A nanobody against a type II secretion protein from Rhodobacterales

The site is chemically mixed. Its strands carry hydrophobic and aromatic side chains close to acidic ones, with polar helices and loops alongside. A binder has to cover nonpolar surface without leaving the neighbouring carboxylates short of partners. The target is annotated as type II secretory pathway component PulF from Rhodobacterales, possibly just one domain of it, and the binder is a nanobody. All structures and binding effects here come from computation, not from measurement.

Target sequence: MTEEKKPKRPQQVFTLVIEVGRCAGDGLPKGATGAALMCYASGVDEAEAVRETVALLKTADMAPLDVSGYGTLEERLANGDEIDAEERALMQRALAENSVVVAQVTPFYD

Starting nanobody: QVQLQESGGGLVQAGGSLRLSCAASGNTIANYAMGWYRQAPGKEREFVAAIFISGRARYADSVKGRFTISRDNAKNTVYLQMNSLKPEDTAVYYCASIFQDYWGQGTQVTVSS

Here is the predicted structure of the unmutated complex.
Amino acid sequence: MTEEKKPKRPQQVFTLVIEVGRCAGDGLPKGATGAALMCYASGVDEAEAVRETVALLKTADMAPLDVSGYGTLEERLANGDEIDAEERALMQRALAENSVVVAQVTPFYD
Amino acid sequence: QVQLQESGGGLVQAGGSLRLSCAASGNTIANYAMGWYRQAPGKEREFVAAIFISGRARYADSVKGRFTISRDNAKNTVYLQMNSLKPEDTAVYYCASIFQDYWGQGTQVTVSS
């Protein structure tokens, strides 16, 4: 009997936008009530990238409240996004290390 | 490149309502987290509201229950419905993307007592 195996999809880098609340030890600034995060996450699809990002944030004592895909590198370029060399390097690092990079943190002060 | 243009500001009596619009051009903003900020004369710009890609919204405490942020992706537009306005809400209101540093030129809201 032969096992049918689907072709593996290549790894891509996904841009994710996350809302976090507060937990003790989360490293967010004093006085902030939460934050928005932009992350680059490697994955074969968005679902994998999201799962890996949520897992990482929880191990960092953060409280993810909402996670949404912002697109792959290819999709962002097709949308006309300007991706400068610094952002591109962070995305490449996430891809090369098969990892998650937290690129930007925007705290909220209610 | 995205351009943001606010509209709907003006003079309103305390207790009144206004609806601000933020029309985007140059690219879709459907995949952007978007926000409203405001700045009164002599004060630092402050956060008012944000809307995430999922539609989840977040508000500054000073406006909770009175303001509602929303988006219409078909019109490439973000809104801020402002109810029960107070003189303390007087400011220039800016539409912005949360991460991409796109900003509108602002629209003046003046609330008279």

Residues are numbered sequentially along each chain, not by an antibody scheme. In the starting model, the binder's CDR1 lies against target Tyr70, Asn79 and Asp81. Its CDR2 spans the strands around target Glu19, Asp66 and Phe108, and its CDR3 reaches target Met38 and Thr106. This design is the current lead as the rounds begin.

Round 1 tests N31D/F52H/I98V, which probably leaves the binder holding the target far less tightly. In the lead, binder Asn31 rests on target Tyr70, Phe52 on target Val17, Glu19, Ala36 and Phe108, and Ile98 on target Thr106. The variant has no reliable pose, so its contacts are unknown. A smaller, more polar ring at 52 may suit that largely nonpolar surface poorly, and Asp31 adds negative charge near an acidic site.

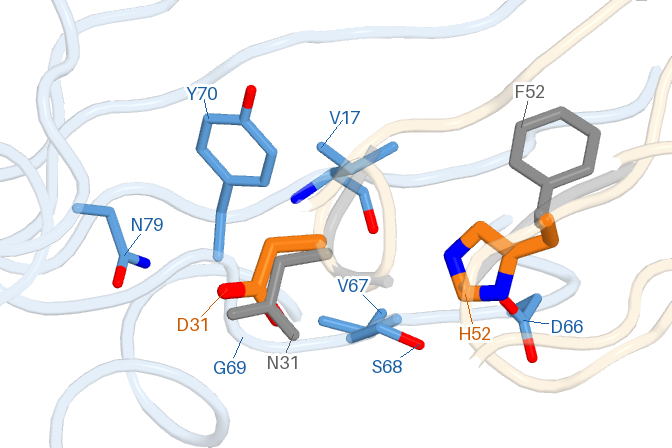
F52H and N31D overlaid on the earlier pose near target Val17, Asp66 and Tyr70, with old side chains gray, new ones orange and target residues blue. Throughout, dashed lines are the polar contacts of just the one model drawn; a bond that most other predictions lack is treated as absent in the text.

In round 2, the R58W/Y59F/I98L variant is probably a much weaker binder than the current lead. In the lead's CDR2, Arg58 forms salt bridges with target Glu19 and Asp110, hydrogen bonds to Thr33 and lies against Phe108, whereas binder Tyr59 only grazes Asp110. No convincing complex emerges for the variant. Leu98 is a conservative change beside target Thr106. Tryptophan could cover an aromatic neighbour but cannot balance the acids, which makes it the likeliest cause.

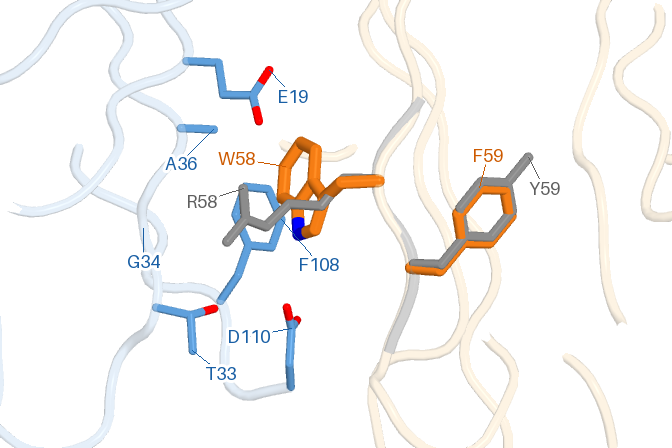
R58W and Y59F overlaid on the earlier pose near target Glu19, Thr33, Phe108 and Asp110.

With N31V/I53S/R56T in round 3, the binder is predicted to bind more tightly. Binder Val31 stays against target Tyr70. Ser53 gives up the isoleucine's contacts with target Val17 and Tyr70 and only brushes Ser68 and Gly69. Thr56 trades a salt bridge to target Glu19 for a hydrogen bond to Asp66, and CDR1 gains hydrogen bonds to target Asn79 and Gly80. Less bulk in CDR2 may let the loops settle better. All three mutations carry forward into the new lead.

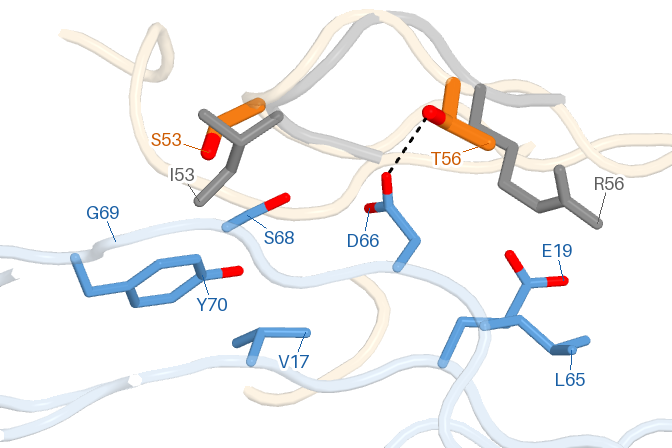
R56T and I53S near target Glu19, Asp66, Ser68 and Tyr70.

Round 4 applies V31R/S53I/T56S, and binding is presumably reduced. Binder Arg31 adds a hydrogen bond to the backbone of target Tyr70, Ile53 leans on target Ser68 and Tyr70, and Ser56 hydrogen bonds to target Glu19 instead of Asp66. Binder Asn27 loses its hold on target Gly80. The local contacts look reasonable and do not explain the decline, though the return of bulk at 53 is a candidate.

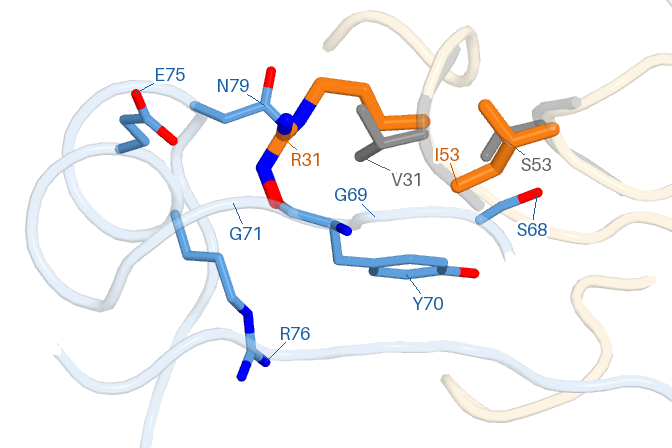
V31R and S53I near target Ser68, Tyr70 and Glu75.

In round 5, the complex bearing N27S/Y32N/F52N is likely far looser than with the current lead. The lead's Asn27 touches target Asn79 and Gly80, and its Tyr32 lies against target Tyr70 while hydrogen bonding to Asp81. The variant cannot be placed with confidence. Swapping the rings at 32 and 52 for small amides plausibly removes nonpolar cover from both CDR1 and CDR2.

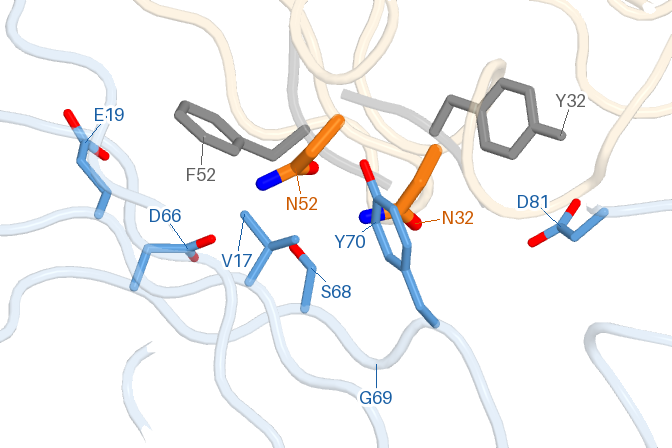
F52N and Y32N overlaid on the earlier pose near target Val17, Glu19, Tyr70 and Asp81.

Round 6 brings F52N/R58K/F99Y, which probably loosens binding greatly. In the lead, Phe99 of CDR3 sits among target Val17, Ala36, Leu37, Met38 and Gln104, a mostly hydrophobic patch where an added hydroxyl may be unwelcome. Lysine at 58 keeps the charge but lacks arginine's flat, multiply hydrogen-bonding tip. With Phe52 also gone and no dependable pose, the effects cannot be separated.

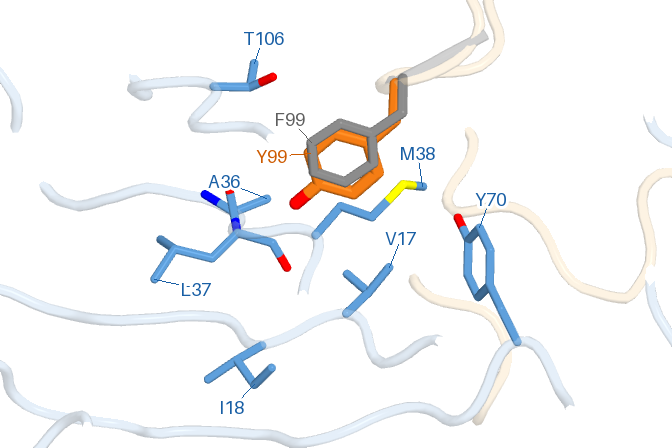
F99Y overlaid on the earlier pose near target Val17, Ala36, Leu37 and Met38.

In round 7, the Y32M/S53H/R58I variant is probably by far the weaker binder beside the current lead. Its position on the target is unresolved. Binder Met32 cannot reproduce the tyrosine's hydrogen bond to target Asp81, His53 puts a ring where serine made only light contact, and Ile58 offers nothing polar to target Glu19 or Thr33. Any of these could contribute.

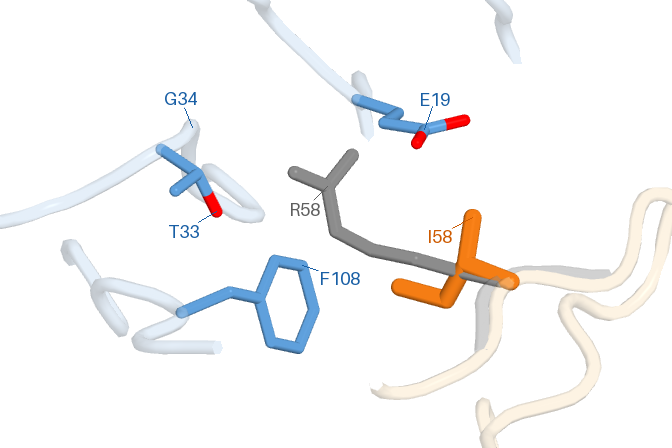
R58I overlaid on the earlier pose near target Glu19, Thr33 and Phe108.

With V31I/Y32S/F99Y in round 8, the binder is expected to bind much less tightly. Here the modelled pose shifts. Binder Ile31 has no lasting contact, and Ser32 hydrogen bonds to target Tyr70 but leaves Asp81. Tyr99 keeps target Val17 and Ala36, gives up Leu37, Met38 and Gln104, and hydrogen bonds to Glu19. The hydroxyl may be drawing the ring out of its patch, and the new polar contacts seem poor compensation.

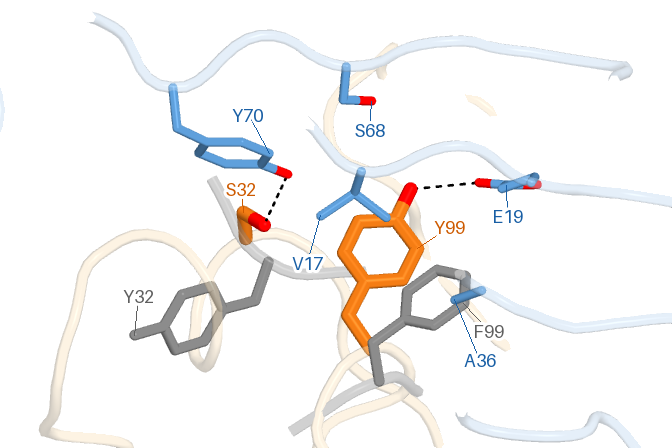
F99Y and Y32S near target Val17, Glu19 and Tyr70, with the old binder overlaid on the new pose.

Round 9 applies N27S/A33F/F99L, and binding presumably drops sharply. Binder Ala33 hydrogen bonds to target Tyr70 through its backbone, so a large ring there may crowd a close approach. Leu99 remains hydrophobic but has less surface for the patch around target Met38, and Ser27 has less reach toward target Gly80. No trustworthy pose is available to check these ideas.

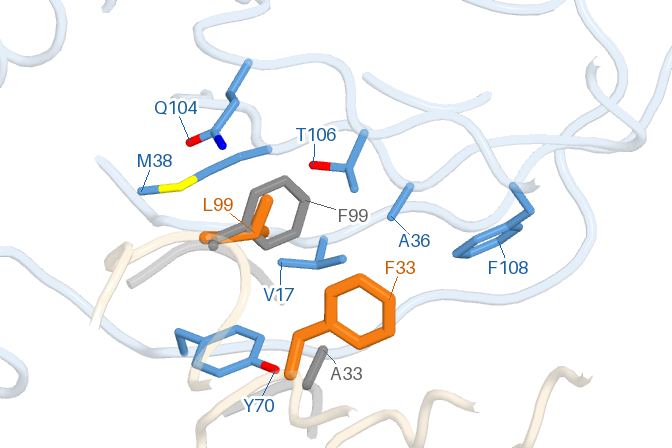
F99L and A33F near target Val17, Met38, Tyr70 and Phe108.

In round 10, the complex bearing V31R/T56R/Y59R is likely tighter than with the current lead. Binder Arg31 keeps the contact with target Tyr70, hydrogen bonds to its backbone and forms a salt bridge with Glu75. Arg56 exchanges the hydrogen bond to target Asp66 for a salt bridge to Glu19, and Arg59 makes a backbone hydrogen bond to target Asp110. Positive charge plausibly complements these acids. Arg31 also appeared in round 4 and Arg56 in the start, both alongside Ile53, so their value may depend on context. This variant becomes the lead.

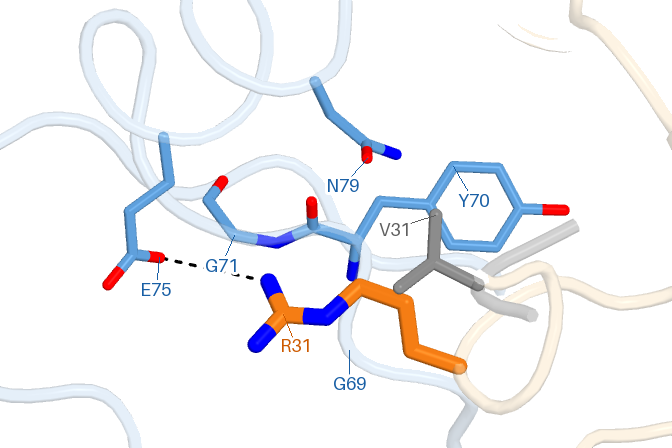
V31R near target Tyr70, Glu75 and Asn79.

Round 11 tests R31M/F99Y/Y102L, which probably leaves the binder attached far more weakly. No credible pose is found. Binder Met31 cannot pair with target Glu75 as the arginine does, and Leu102 in CDR3 lacks the hydroxyl that lets tyrosine hydrogen bond to target Asp81. Tyr99 again brings a polar group to the hydrophobic patch.

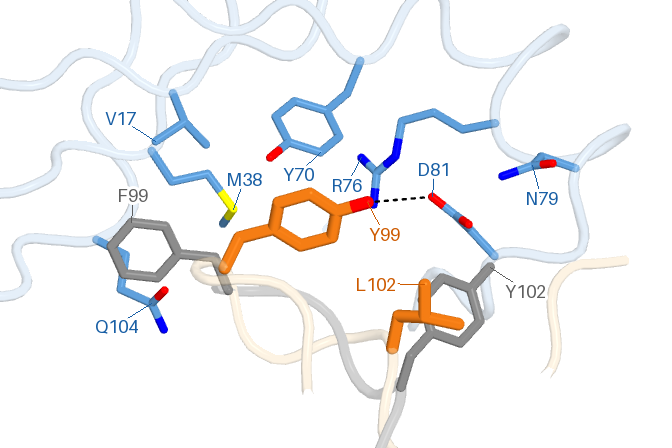
F99Y and Y102L near target Val17, Met38, Asn79 and Asp81.

In round 12, the Y32N/F52Y/R56Y variant is probably a far weaker binder than the current lead. Binder Asn32 removes a ring from target Tyr70, Tyr52 adds a hydroxyl near target Glu19, Ala36 and Phe108, and Tyr56 forfeits the salt bridge to Glu19. The pose is too uncertain to show whether the modest change at 52 would be tolerated alone.

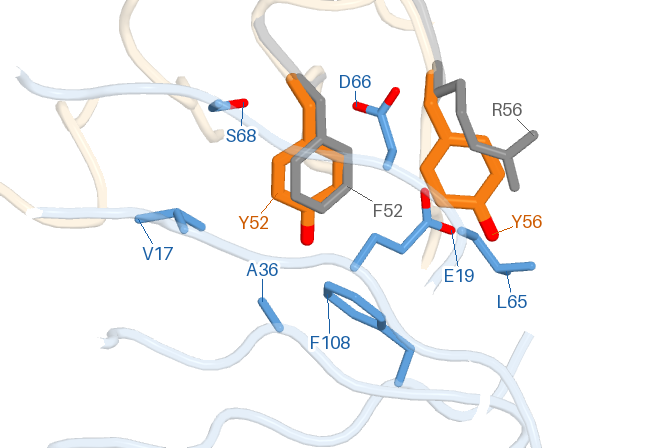
F52Y and R56Y overlaid on the earlier pose near target Glu19, Ala36, Asp66 and Phe108.

With S54G/R58Y/F99R in round 13, the modelled binder appears to hold the target much less tightly. Binder Gly54 still hydrogen bonds to target Asp66, through its backbone. Tyr58 touches target Phe108 and hydrogen bonds to Glu19, but the salt bridges and the bond to Thr33 are gone. Arg99 abandons most of the hydrophobic patch and pairs with target Glu87, close to the like charge of Arg76. Positive charge therefore seems useful only in the right place.

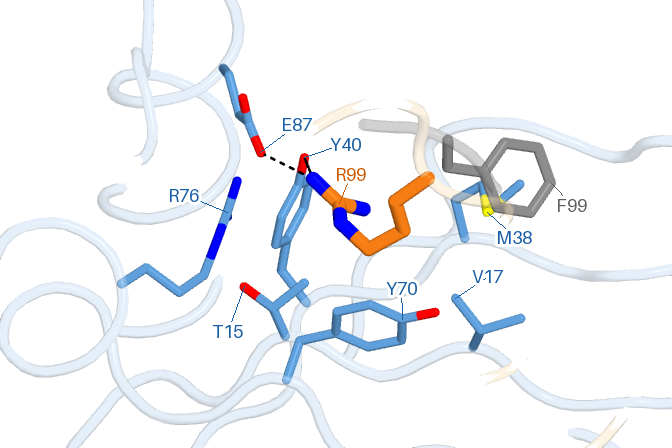
F99R near target Val17, Met38, Arg76 and Glu87.

Round 14 applies F52R/R56I/Q100Y, and binding is presumably much reduced. Binder Arg52 puts a charge where a ring covered target Ala36 and Phe108, while Ile56 removes one that paired with target Glu19. Tyr100 replaces a CDR3 glutamine that lay against target Tyr70 and hydrogen bonded to Asp81. Without a firm pose, the mismatch in CDR2 remains an inference.

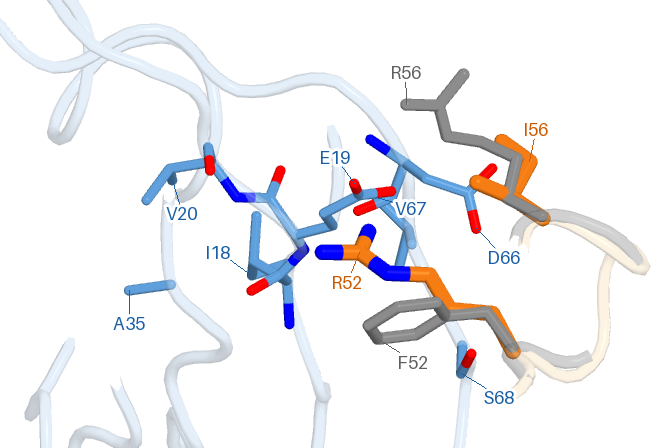
F52R and R56I overlaid on the earlier pose near target Glu19, Asp66 and Ser68.

In round 15, the complex bearing F52V/S54E/R58F is likely far looser than with the current lead. The modelling settles on no clear arrangement. Binder Val52 offers less surface than phenylalanine, Glu54 places an acid where serine hydrogen bonded to target Asp66, and Phe58 cannot pair with target Glu19 or Asp110. CDR2 thus turns more negative opposite an acidic surface, which is expected to be unfavorable.

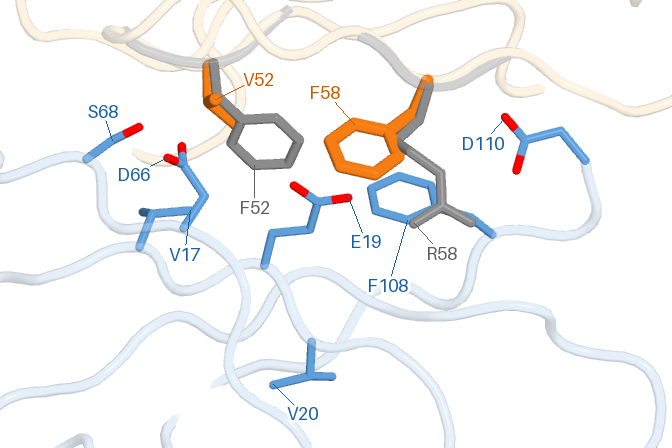
R58F and F52V overlaid on the earlier pose near target Glu19, Asp66, Phe108 and Asp110.

Round 16 tests A57T, which probably leaves the binder gripping the target more tightly. Neither alanine nor threonine at this CDR2 position makes persistent contact with the target. Nearby, binder Phe52 now touches target Asp66, Ser53 hydrogen bonds to the backbone of target Val67, and Ser54 adds a backbone hydrogen bond to Asp66, while some packing by binder Asn27, Arg56 and Arg58 lapses. The mutation stands alone, so it earns the credit, perhaps because a beta-branched residue steadies the loop. It joins the lead.

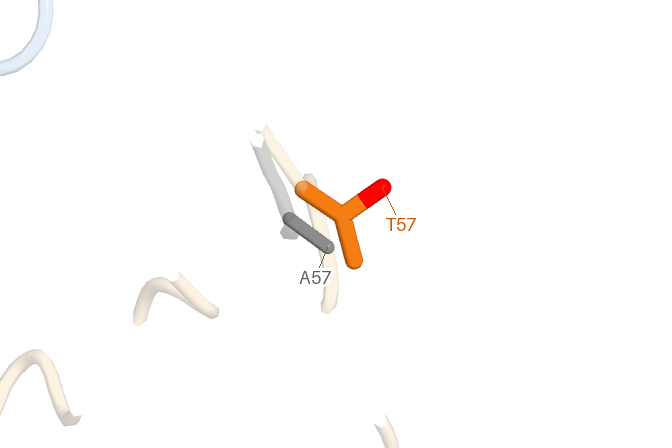
A57T, with no target residue near enough to be drawn.

In round 17, the R58T/I98V/Y102S variant is probably much the weaker binder against the current lead. Binder Thr58 keeps contact with target Phe108 but loses Glu19, Asp110 and Thr33. Val98 preserves the backbone hydrogen bond to target Tyr70, while Ser102 no longer reaches target Asn79 or Asp81. Binder Arg31 also loses its salt bridge, which in this lead is with target Glu46. The shortened side chains at 58 and 102 are the likeliest causes.

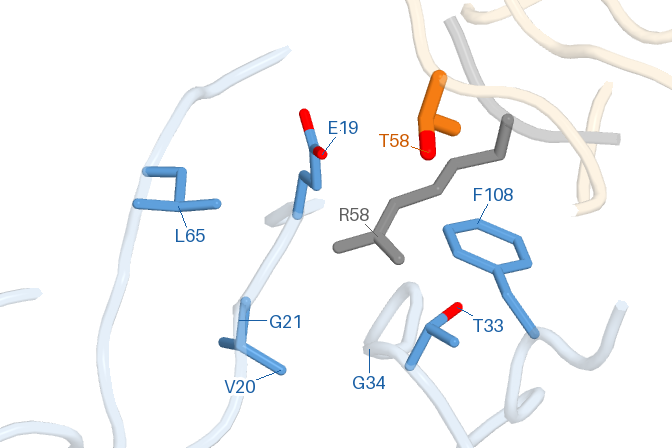
R58T near target Glu19, Thr33 and Phe108.

The best design is the lead from round 16, which differs from the start by N31R/I53S/A57T/Y59R. It is predicted to bind far better than the start, and its interface is modelled with confidence.

Final nanobody: QVQLQESGGGLVQAGGSLRLSCAASGNTIARYAMGWYRQAPGKEREFVAAIFSSGRTRRADSVKGRFTISRDNAKNTVYLQMNSLKPEDTAVYYCASIFQDYWGQGTQVTVSS

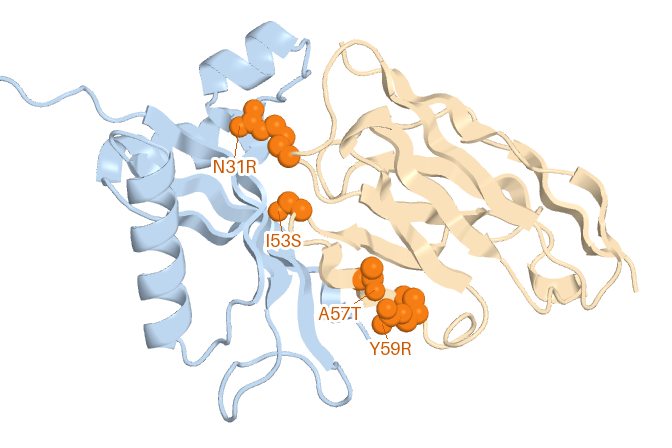
The whole final complex, with the target pale blue, the binder pale orange and side chains that differ from the start as orange spheres.

The predictions favor a binder with phenylalanine at 99, on the patch around target Val17, Ala36 and Met38, and at 52, beside target Ala36 and Phe108. They favor arginine at 58, where one side chain serves target Glu19, Asp110, Thr33 and Phe108. Tyrosine is preferred at 32, against target Tyr70, and at 102, bonding to target Asn79 and Asp81. Every variant that replaced one of these fared far worse in the predictions, though always with other mutations present, so no single cost is established.

Around that core, the models favor binder arginines at 31, 56 and 59, facing target Glu46 or Glu75, Glu19 and Asp110 respectively. They also favor small serines at 53 and 54, hydrogen bonding along target Asp66 to Ser68, and threonine at 57 as indirect support. They argue against bulk at 53, new acids facing the target's carboxylates, polar or charged groups at 52 and 99, and any substitute at 58 that gives up arginine's combination of charge, reach and hydrogen bonding.